# Nanobody design against a bacterial GIY-YIG domain-containing protein

The starting design is a nanobody that sits against a strand of its target, a bacterial GIY-YIG domain-containing protein, using all three CDRs and part of its framework. No affinity measurements back this account: structures and outcomes alike are predictions.

Target sequence: MRCFLYILKSLKDQEYYIGIAEDVEKRLKQHNAGKTFSTRSRRPFLLIYEEEHPTREAARKREMFLKSYAGVKEKRKIVNRIKNIGL

Starting nanobody: QVQLVESGGGLVQAGGSLRLSCAASGFTGPISQQHWYRQAPGKEREWVAAIIDSEDELHYADSVKGRFTISRDNAKNTVYLQMNSLKPEDTAVYYCNVLHRERKGEFEEYWGQGTQVTVSA

Co-folded model of the target and the binder:
């Protein structure tokens, strides 16, 4: 079953949120409707990145990597690409 | 070539109204994430209002709720910000912003040139 890793940017605090979902648009709506307790106070969110993985397990491994110290450089590369393109 | 062009700014007395427009061109496919930001002199750019998805989910910063309304006309690829009951603290350069999905899940951020809004006491 295909699963996506996605990165959101909070318009409230300008910080990022990393998650996985099979349907990213639906998940974004859930976050912005306040249905996810951990993100409710940081609404609203923008979708800034998504990447497809062949399984939920693969997406979860990618999520764990990007949230870890080992993944910090890769996470910065992804999010900084947005800042450079908009200039 | 992608362009965002803001218009509608100007000088207005406190309590007055202005309507800003942001005309978008050069985008491939529908635009689902469109925003207004503003930047007052000496301050960081701050988010004001957003249309976040294809169903026009609307969000506002607390400082403008009840006074500002974001809307869009998809036929014209234009987003509006109706600003009512303006206050001197609304004085800023207002920027249109689009996050647009490109191929393979990558998003690109685009900014307009900005339009000055000045609210006199």
């Amino acid at each position: 079953m295909r699963c996506f890793l996605y990165i959101l940017k909070s318009l409230k605090d300008q910080e990022y949120y990393i998650g996985i979902a099979e349907d990213v648009e639906k998940r974004l709506k859930q976050h912005n409707a306040g249905k996810t307790f951990s993100t409710r106070s940081r609404r609203p969110f923008l979708l800034i990145y998504e990447e497809e993985h062949p399984t939920r397990e693969a997406a979860r491994k990618r999520e764990m990597f990007l949230k870890s110290y080992a993944g910090v450089k890769e996470k910065r590369k992804i999010v900084n690409r947005i800042k450079n393109i908009g200039l | 070539q992608v362009q965002l062009v803001e218009s509608g700014g100007g000088l207005v007395q406190a309590g007055g109204s202005l309507r800003l427009s942001c005309a978008a061109s050069g985008f491939t496919g529908p635009i689902s994430q469109q925003h207004w930001y503003r930047q007052a002199p000496g301050k960081e750019r701050e988010w004001v209002a957003a249309i976040i998805d294809s169903e026009d989910e609307l969000h506002y910063a607390d400082s403008v709720k009840g006074r500002f309304t974001i809307s869009r006309d998809n036929a014209k690829n234009t987003v509006y910000l109706q600003m009512n009951s303006l206050k001197p603290e609304d004085t800023a350069v207002y920027y249109c912003n689009v996050l647009h999905r490109e191929r393979k899940g990558e998003f690109e951020e685009y900014w307009g040139q900005g339009t000055q809004v000045t609210v006199s006491a």

Numbering runs sequentially along each chain, not by an antibody scheme. The binder's Gln33, His35, Ile52 and Leu99 gather around target Leu46, while its Phe107 lies along target Leu47, Ile48 and Tyr49. CDR2 also reaches a target helix, and the end of CDR3 meets the target's C-terminal tail.

Each variant is compared with its parent, the best design so far. Mutations are always in the binder.

## 1. E55D

Glu55 in CDR2 forms a salt bridge with Lys29 on the target helix. Under E55D, predicted binding is preserved. Aspartate keeps the bridge, suggesting that charge matters more here than reach. The starting design remains the parent.

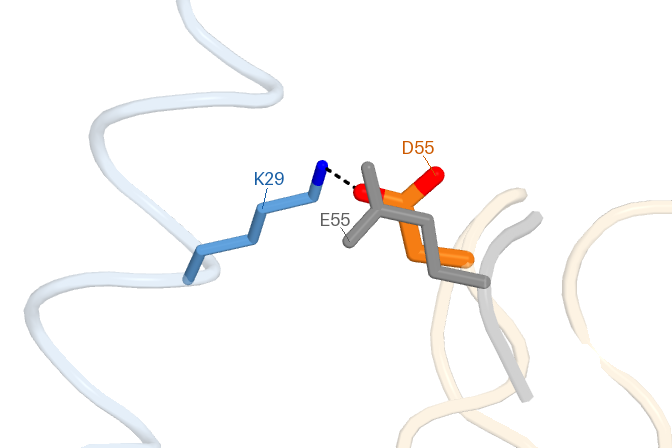
E55D beside target Lys29, with the old side chain gray, the new one orange and target residues blue. These views use one predicted model apiece and draw its polar contacts as dashes; some don't hold up in repeat predictions, and the text doesn't count them.

## 2. L99Q

Leu99 in CDR3 rests against target Leu46. On the prediction, I'd call L99Q a loser for binding. No reliable pose emerges, perhaps because a polar amide makes a poor partner for leucine. Leu99 stays.

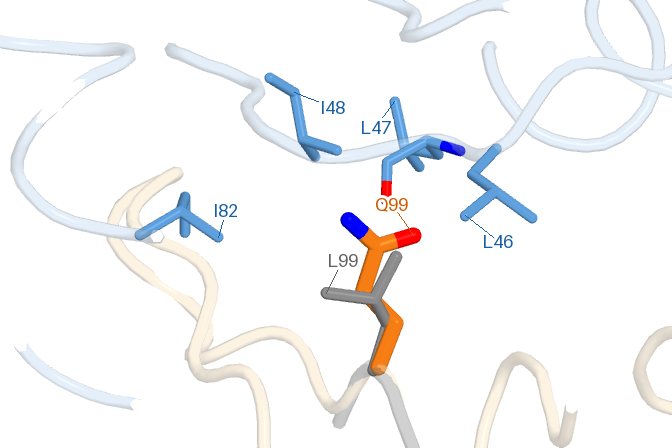
L99Q laid onto the parent's pose, with target Leu46, Leu47, Ile48 and Ile82.

## 3. A50F

Ala50 in CDR2 only grazes target Leu11. The likely effect of A50F, as modelled, is that binding gets neither stronger nor weaker.

The ring brushes target Asn32 and Phe45, and the interface shifts. Binder Ile52 and Glu57 gain contacts with target Leu28 and Lys29, but Ile52 and His59 leave target Pro44, and binder Asp53 nears the like-charged target Glu25. Gains and losses may cancel. The parent is unchanged.

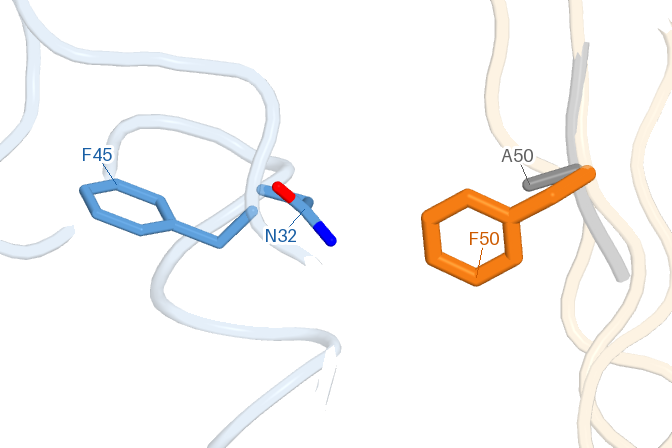
A50F near target Asn32 and Phe45, with the old binder laid onto the new pose.

## 4. L99E

This mutation puts an acid in place of Leu99, the CDR3 neighbor of target Leu46. Computed for L99E: weaker binding. The pose is uncertain, as it is with glutamine, and both results suggest that this spot needs a nonpolar side chain. The variant is dropped.

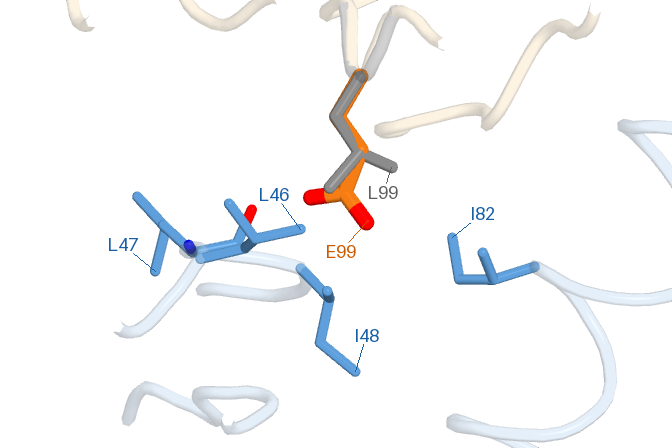
L99E superposed on the parent's pose, alongside target Leu46, Leu47, Ile48 and Ile82.

## 5. F107V

Phe107 in CDR3 spans target Leu47, Ile48 and Tyr49. Our model estimates that F107V greatly diminishes binding, and it finds no dependable pose. Valine is still hydrophobic, but probably too small to cover the stretch of strand that the ring does. Phe107 stays.

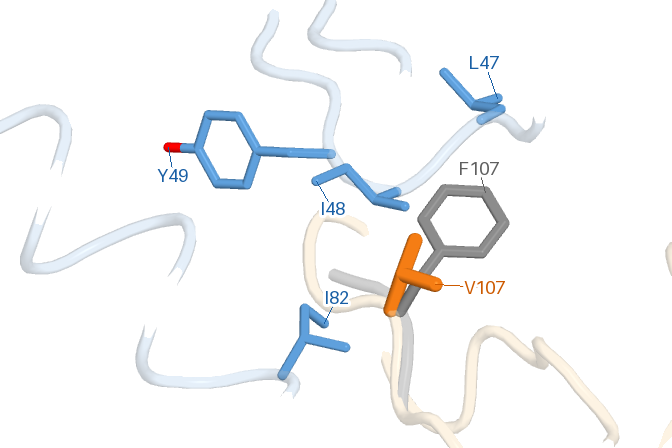
F107V laid onto the parent's pose, with target Leu47, Ile48, Tyr49 and Ile82.

## 6. S54D

Ser54 in CDR2 hydrogen-bonds to Glu25 on the target helix. Under S54D, predicted binding is impaired. The variant cannot be placed with confidence, but repulsion between the new carboxylate and Glu25 is a plausible cause. It is set aside.

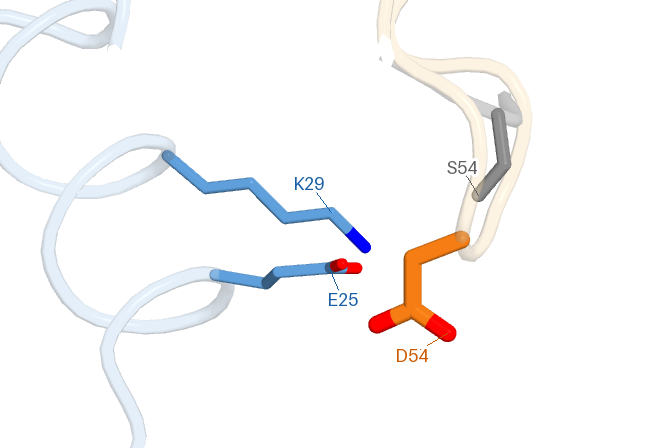
S54D with target Glu25 and Lys29.

## 7. Q33S

Gln33 in CDR1 packs against target Leu46 and hydrogen-bonds to the backbone of target Leu47. I'd call Q33S a predicted winner for binding.

Serine makes only faint contact with Leu46, and the salt bridge from binder Glu106 to target Arg81 disappears, so the contacts do not explain the gain. A smaller side chain may let its neighbors settle more comfortably. This variant becomes the parent.

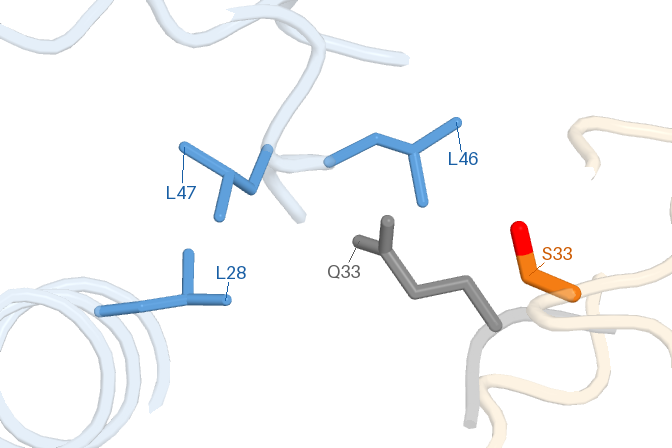
Q33S with target Leu28, Leu46 and Leu47.

## 8. S54P

In the new parent, Ser54 has no lasting contact with the target. The expected effect of S54P is that binding gets neither stronger nor weaker. Proline just skims target Glu25, suggesting that the hydroxyl is dispensable and that aspartate's problem is its charge. The parent stands.

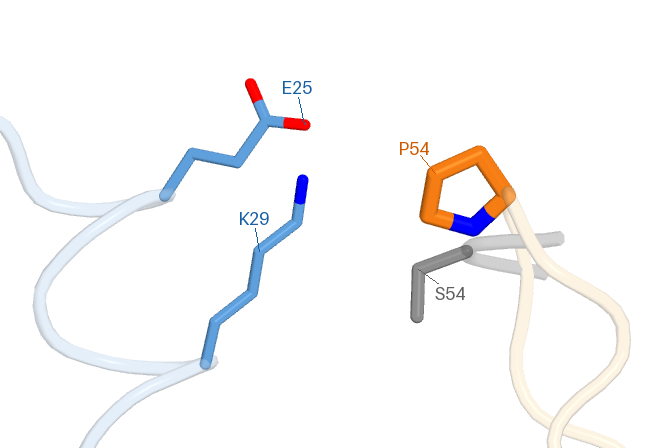
S54P with target Glu25 and Lys29.

## 9. S54T, H59K and Y110R

Ser54 has no steady partner, His59 in CDR2 rests on target Pro44, and Tyr110 in CDR3 lies against Asn84 in the target's tail. Computed for the three together: unaltered binding.

Thr54 remains unengaged, Lys59 and Arg110 keep the old contacts, and binder His35 picks up target Leu11. The long stems of lysine and arginine can presumably stand in for rings at these loop contacts. None of the mutations is carried forward.

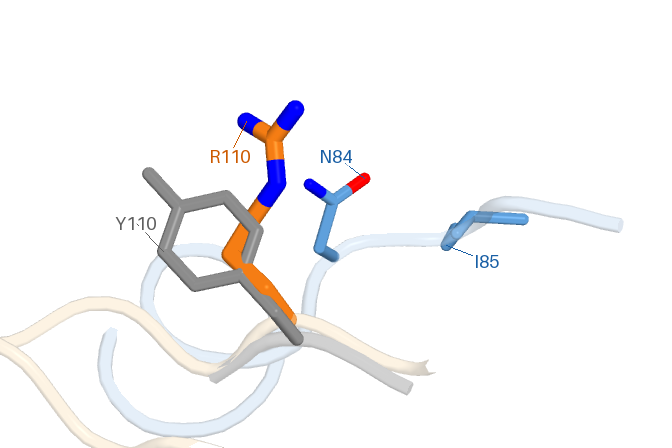
Y110R with target Asn84 and Ile85.

## 10. A50M, H59V and E109Q

Ala50 lightly touches target Leu11, and His59 sits on target Pro44. Glu109 in CDR3 now forms a salt bridge with target Lys9 and backbone hydrogen bonds with target Ile82 and Asn84. Our model estimates that this combination sharply diminishes binding.

No trustworthy pose results. Removing the charge facing Lys9 could contribute, but its effect cannot be separated from the two CDR2 mutations. The parent is kept.

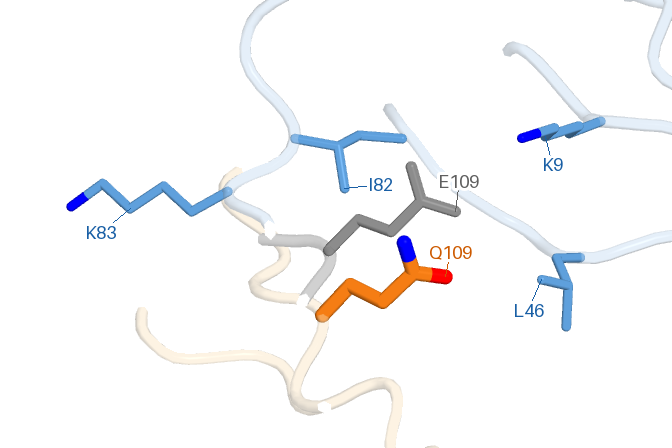
E109Q with target Lys9, Leu46, Ile82 and Lys83.

## 11. S33A, I52L and E109D

Ser33 grazes target Leu46, Ile52 in CDR2 packs against target Pro44 and Leu46, and Glu109 links target Lys9 and the tail. Under these mutations, predicted binding is impaired.

Ala33 behaves much like serine, while Leu52 only brushes Pro44, Leu46 and target Asn32. Asp109 loses the Lys9 bridge, rests on Ile82 and moves its backbone bonds to target Lys83 and Ile85. Looser packing and the shorter acid are both plausible causes, though neither is isolated. The variant is dropped.

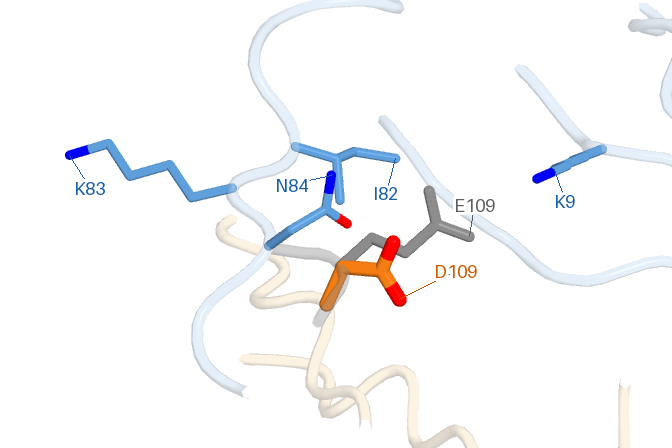
E109D with target Lys9, Ile82, Lys83 and Asn84.

## 12. E102P

Glu102 in CDR3 makes no persistent contact with the target. Going by the model, I'd call E102P a winner for binding. Proline makes none either, so the benefit is presumably indirect, perhaps from stiffening the loop in a useful shape. The parent now carries Q33S and E102P.

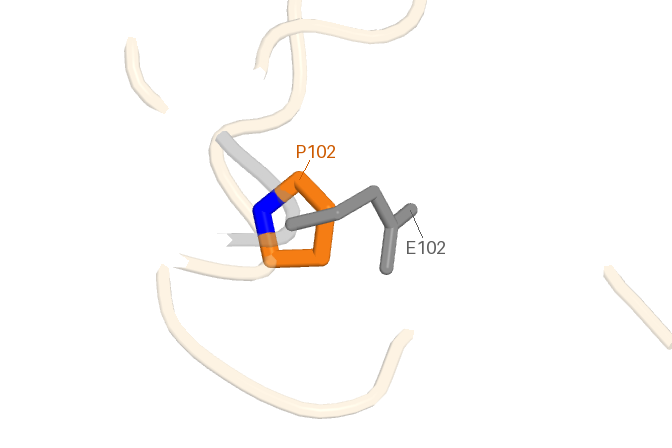
E102P, with no target residue close enough to draw.

## 13. S33P

Ser33 in CDR1 sits in light contact with target Leu46. The likely effect of S33P, as computed, is that binding gets much weaker.

Proline packs more fully against Leu46, but Glu109 loses its bridge to target Lys9, and binder framework Tyr37 loses its hydrogen bond and packing with target Gln14. New contacts with the target's tail apparently do not compensate. Proline may distort the backbone here and shift the whole binder. Ser33 stays.

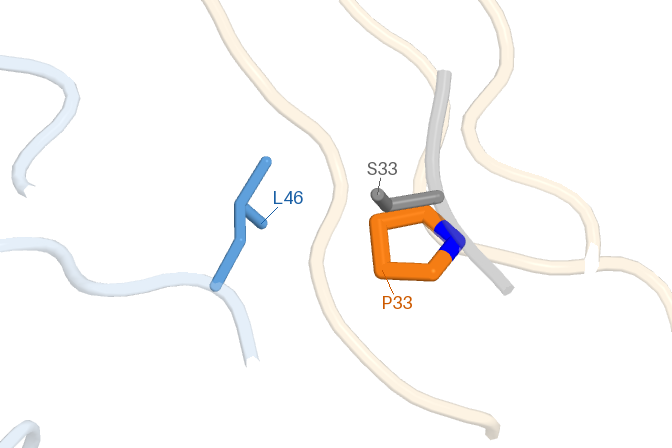
S33P beside target Leu46.

## 14. R103G

Arg103 in CDR3 has no regular partner on the target. Computed for R103G: unaltered binding. Glycine is equally unengaged, so this side chain appears to contribute little. The parent does not change.

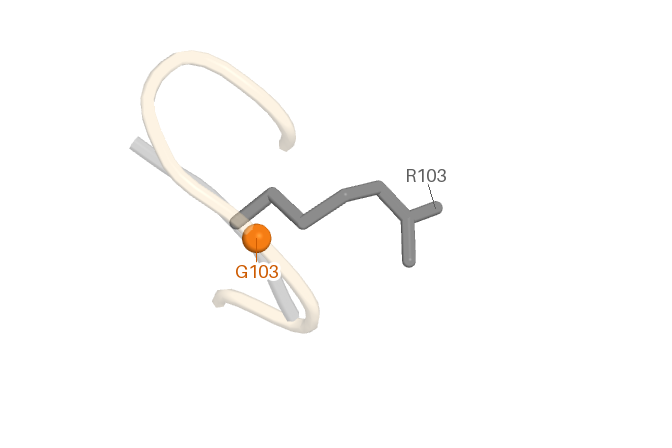
R103G, with no target residue near enough to show.

## 15. Q34M, D53G and H100T

Gln34 in CDR1, Asp53 in CDR2 and His100 in CDR3 all lack stable contacts with the target. Our model estimates that mutating them together boosts binding.

The replacements also lack such contacts, but binder Gly105 regains a backbone hydrogen bond with target Glu50 that the starting design has. The loops may be better supported, or losing an acid may ease the approach to target Glu25. No single mutation can take the credit, and all three pass into the parent.

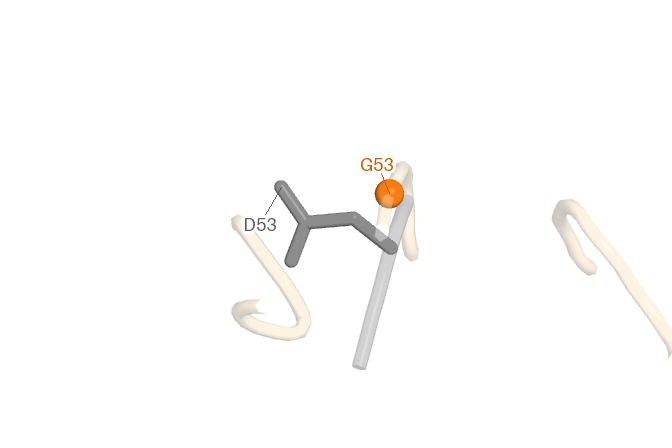
D53G, with no target residue within drawing range.

## 16. E55D

Glu55 still pairs with target Lys29 in the current parent. Under E55D, predicted binding is preserved. The bridge survives, and binder Ser54 and Lys104 add contacts with target Glu25 and Phe4 to no evident benefit. Either acid seems to serve, and Glu55 stays.

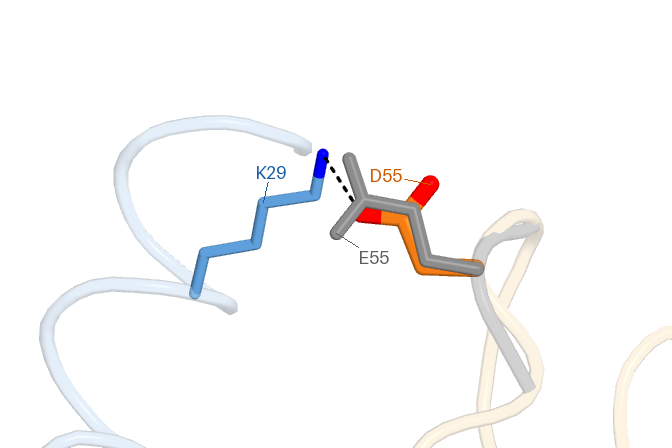
E55D beside target Lys29.

## 17. E109I

Glu109 forms a salt bridge with target Lys9 and a backbone hydrogen bond with target Ile82. I'd call E109I a predicted loser for binding.

Isoleucine gives up both to lie against target Ile85, Gly86 and Leu87. Binder Tyr37 also leaves target Gln14, and the Gly105 link to target Glu50 rearranges. Hydrophobic contact with the tail seems a poor trade for these polar anchors. The parent is retained.

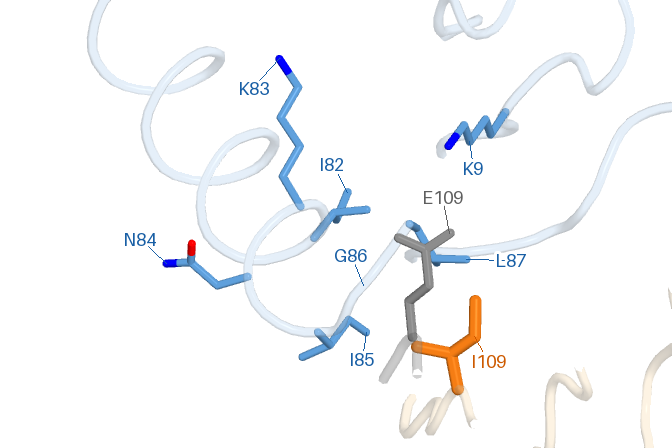
E109I with target Lys9 and the stretch from Ile82 to Leu87.

## The resulting design

The best design is variant 15, carrying Q33S, Q34M, D53G, H100T and E102P. Its predicted binding is far better than that of the starting design, with moderate confidence in the interface.

Final nanobody: QVQLVESGGGLVQAGGSLRLSCAASGFTGPISSMHWYRQAPGKEREWVAAIIGSEDELHYADSVKGRFTISRDNAKNTVYLQMNSLKPEDTAVYYCNVLTRPRKGEFEEYWGQGTQVTVSA

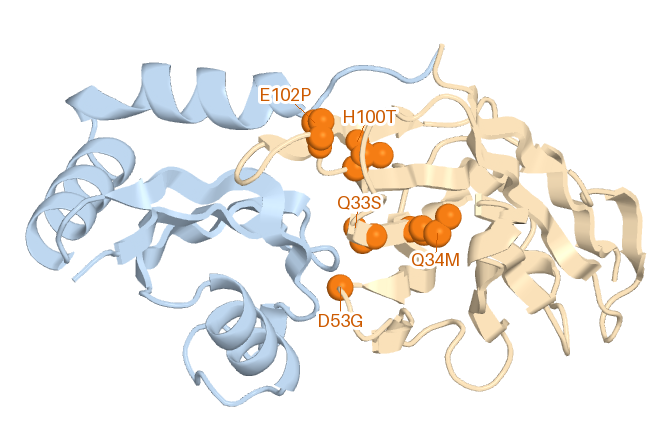
The final complex, with the target pale blue, the binder pale orange and side chains that differ from the start as orange spheres.

## What the target wants

The predictions favor nonpolar cover for the target strand from Leu46 to Tyr49, with leucine at binder position 99 and a large ring at 107. Binder His35, Trp47, Ile52 and His59 extend that cover across target Leu46, Pro44 and Leu11, although none is tested alone.

Around this patch, they favor an acid at binder 55 for target Lys29 and glutamate at 109 for target Lys9. The best design also pairs its Arg101 and Gly105 backbone with target Glu50, and its Tyr37 with target Gln14. Serine is preferred at binder 33, and changes that make no direct contact, such as proline at 102, can help.

In the binder, the predictions argue against polar residues at 99, a small side chain at 107, aspartate at 54, proline at 33 and isoleucine at 109.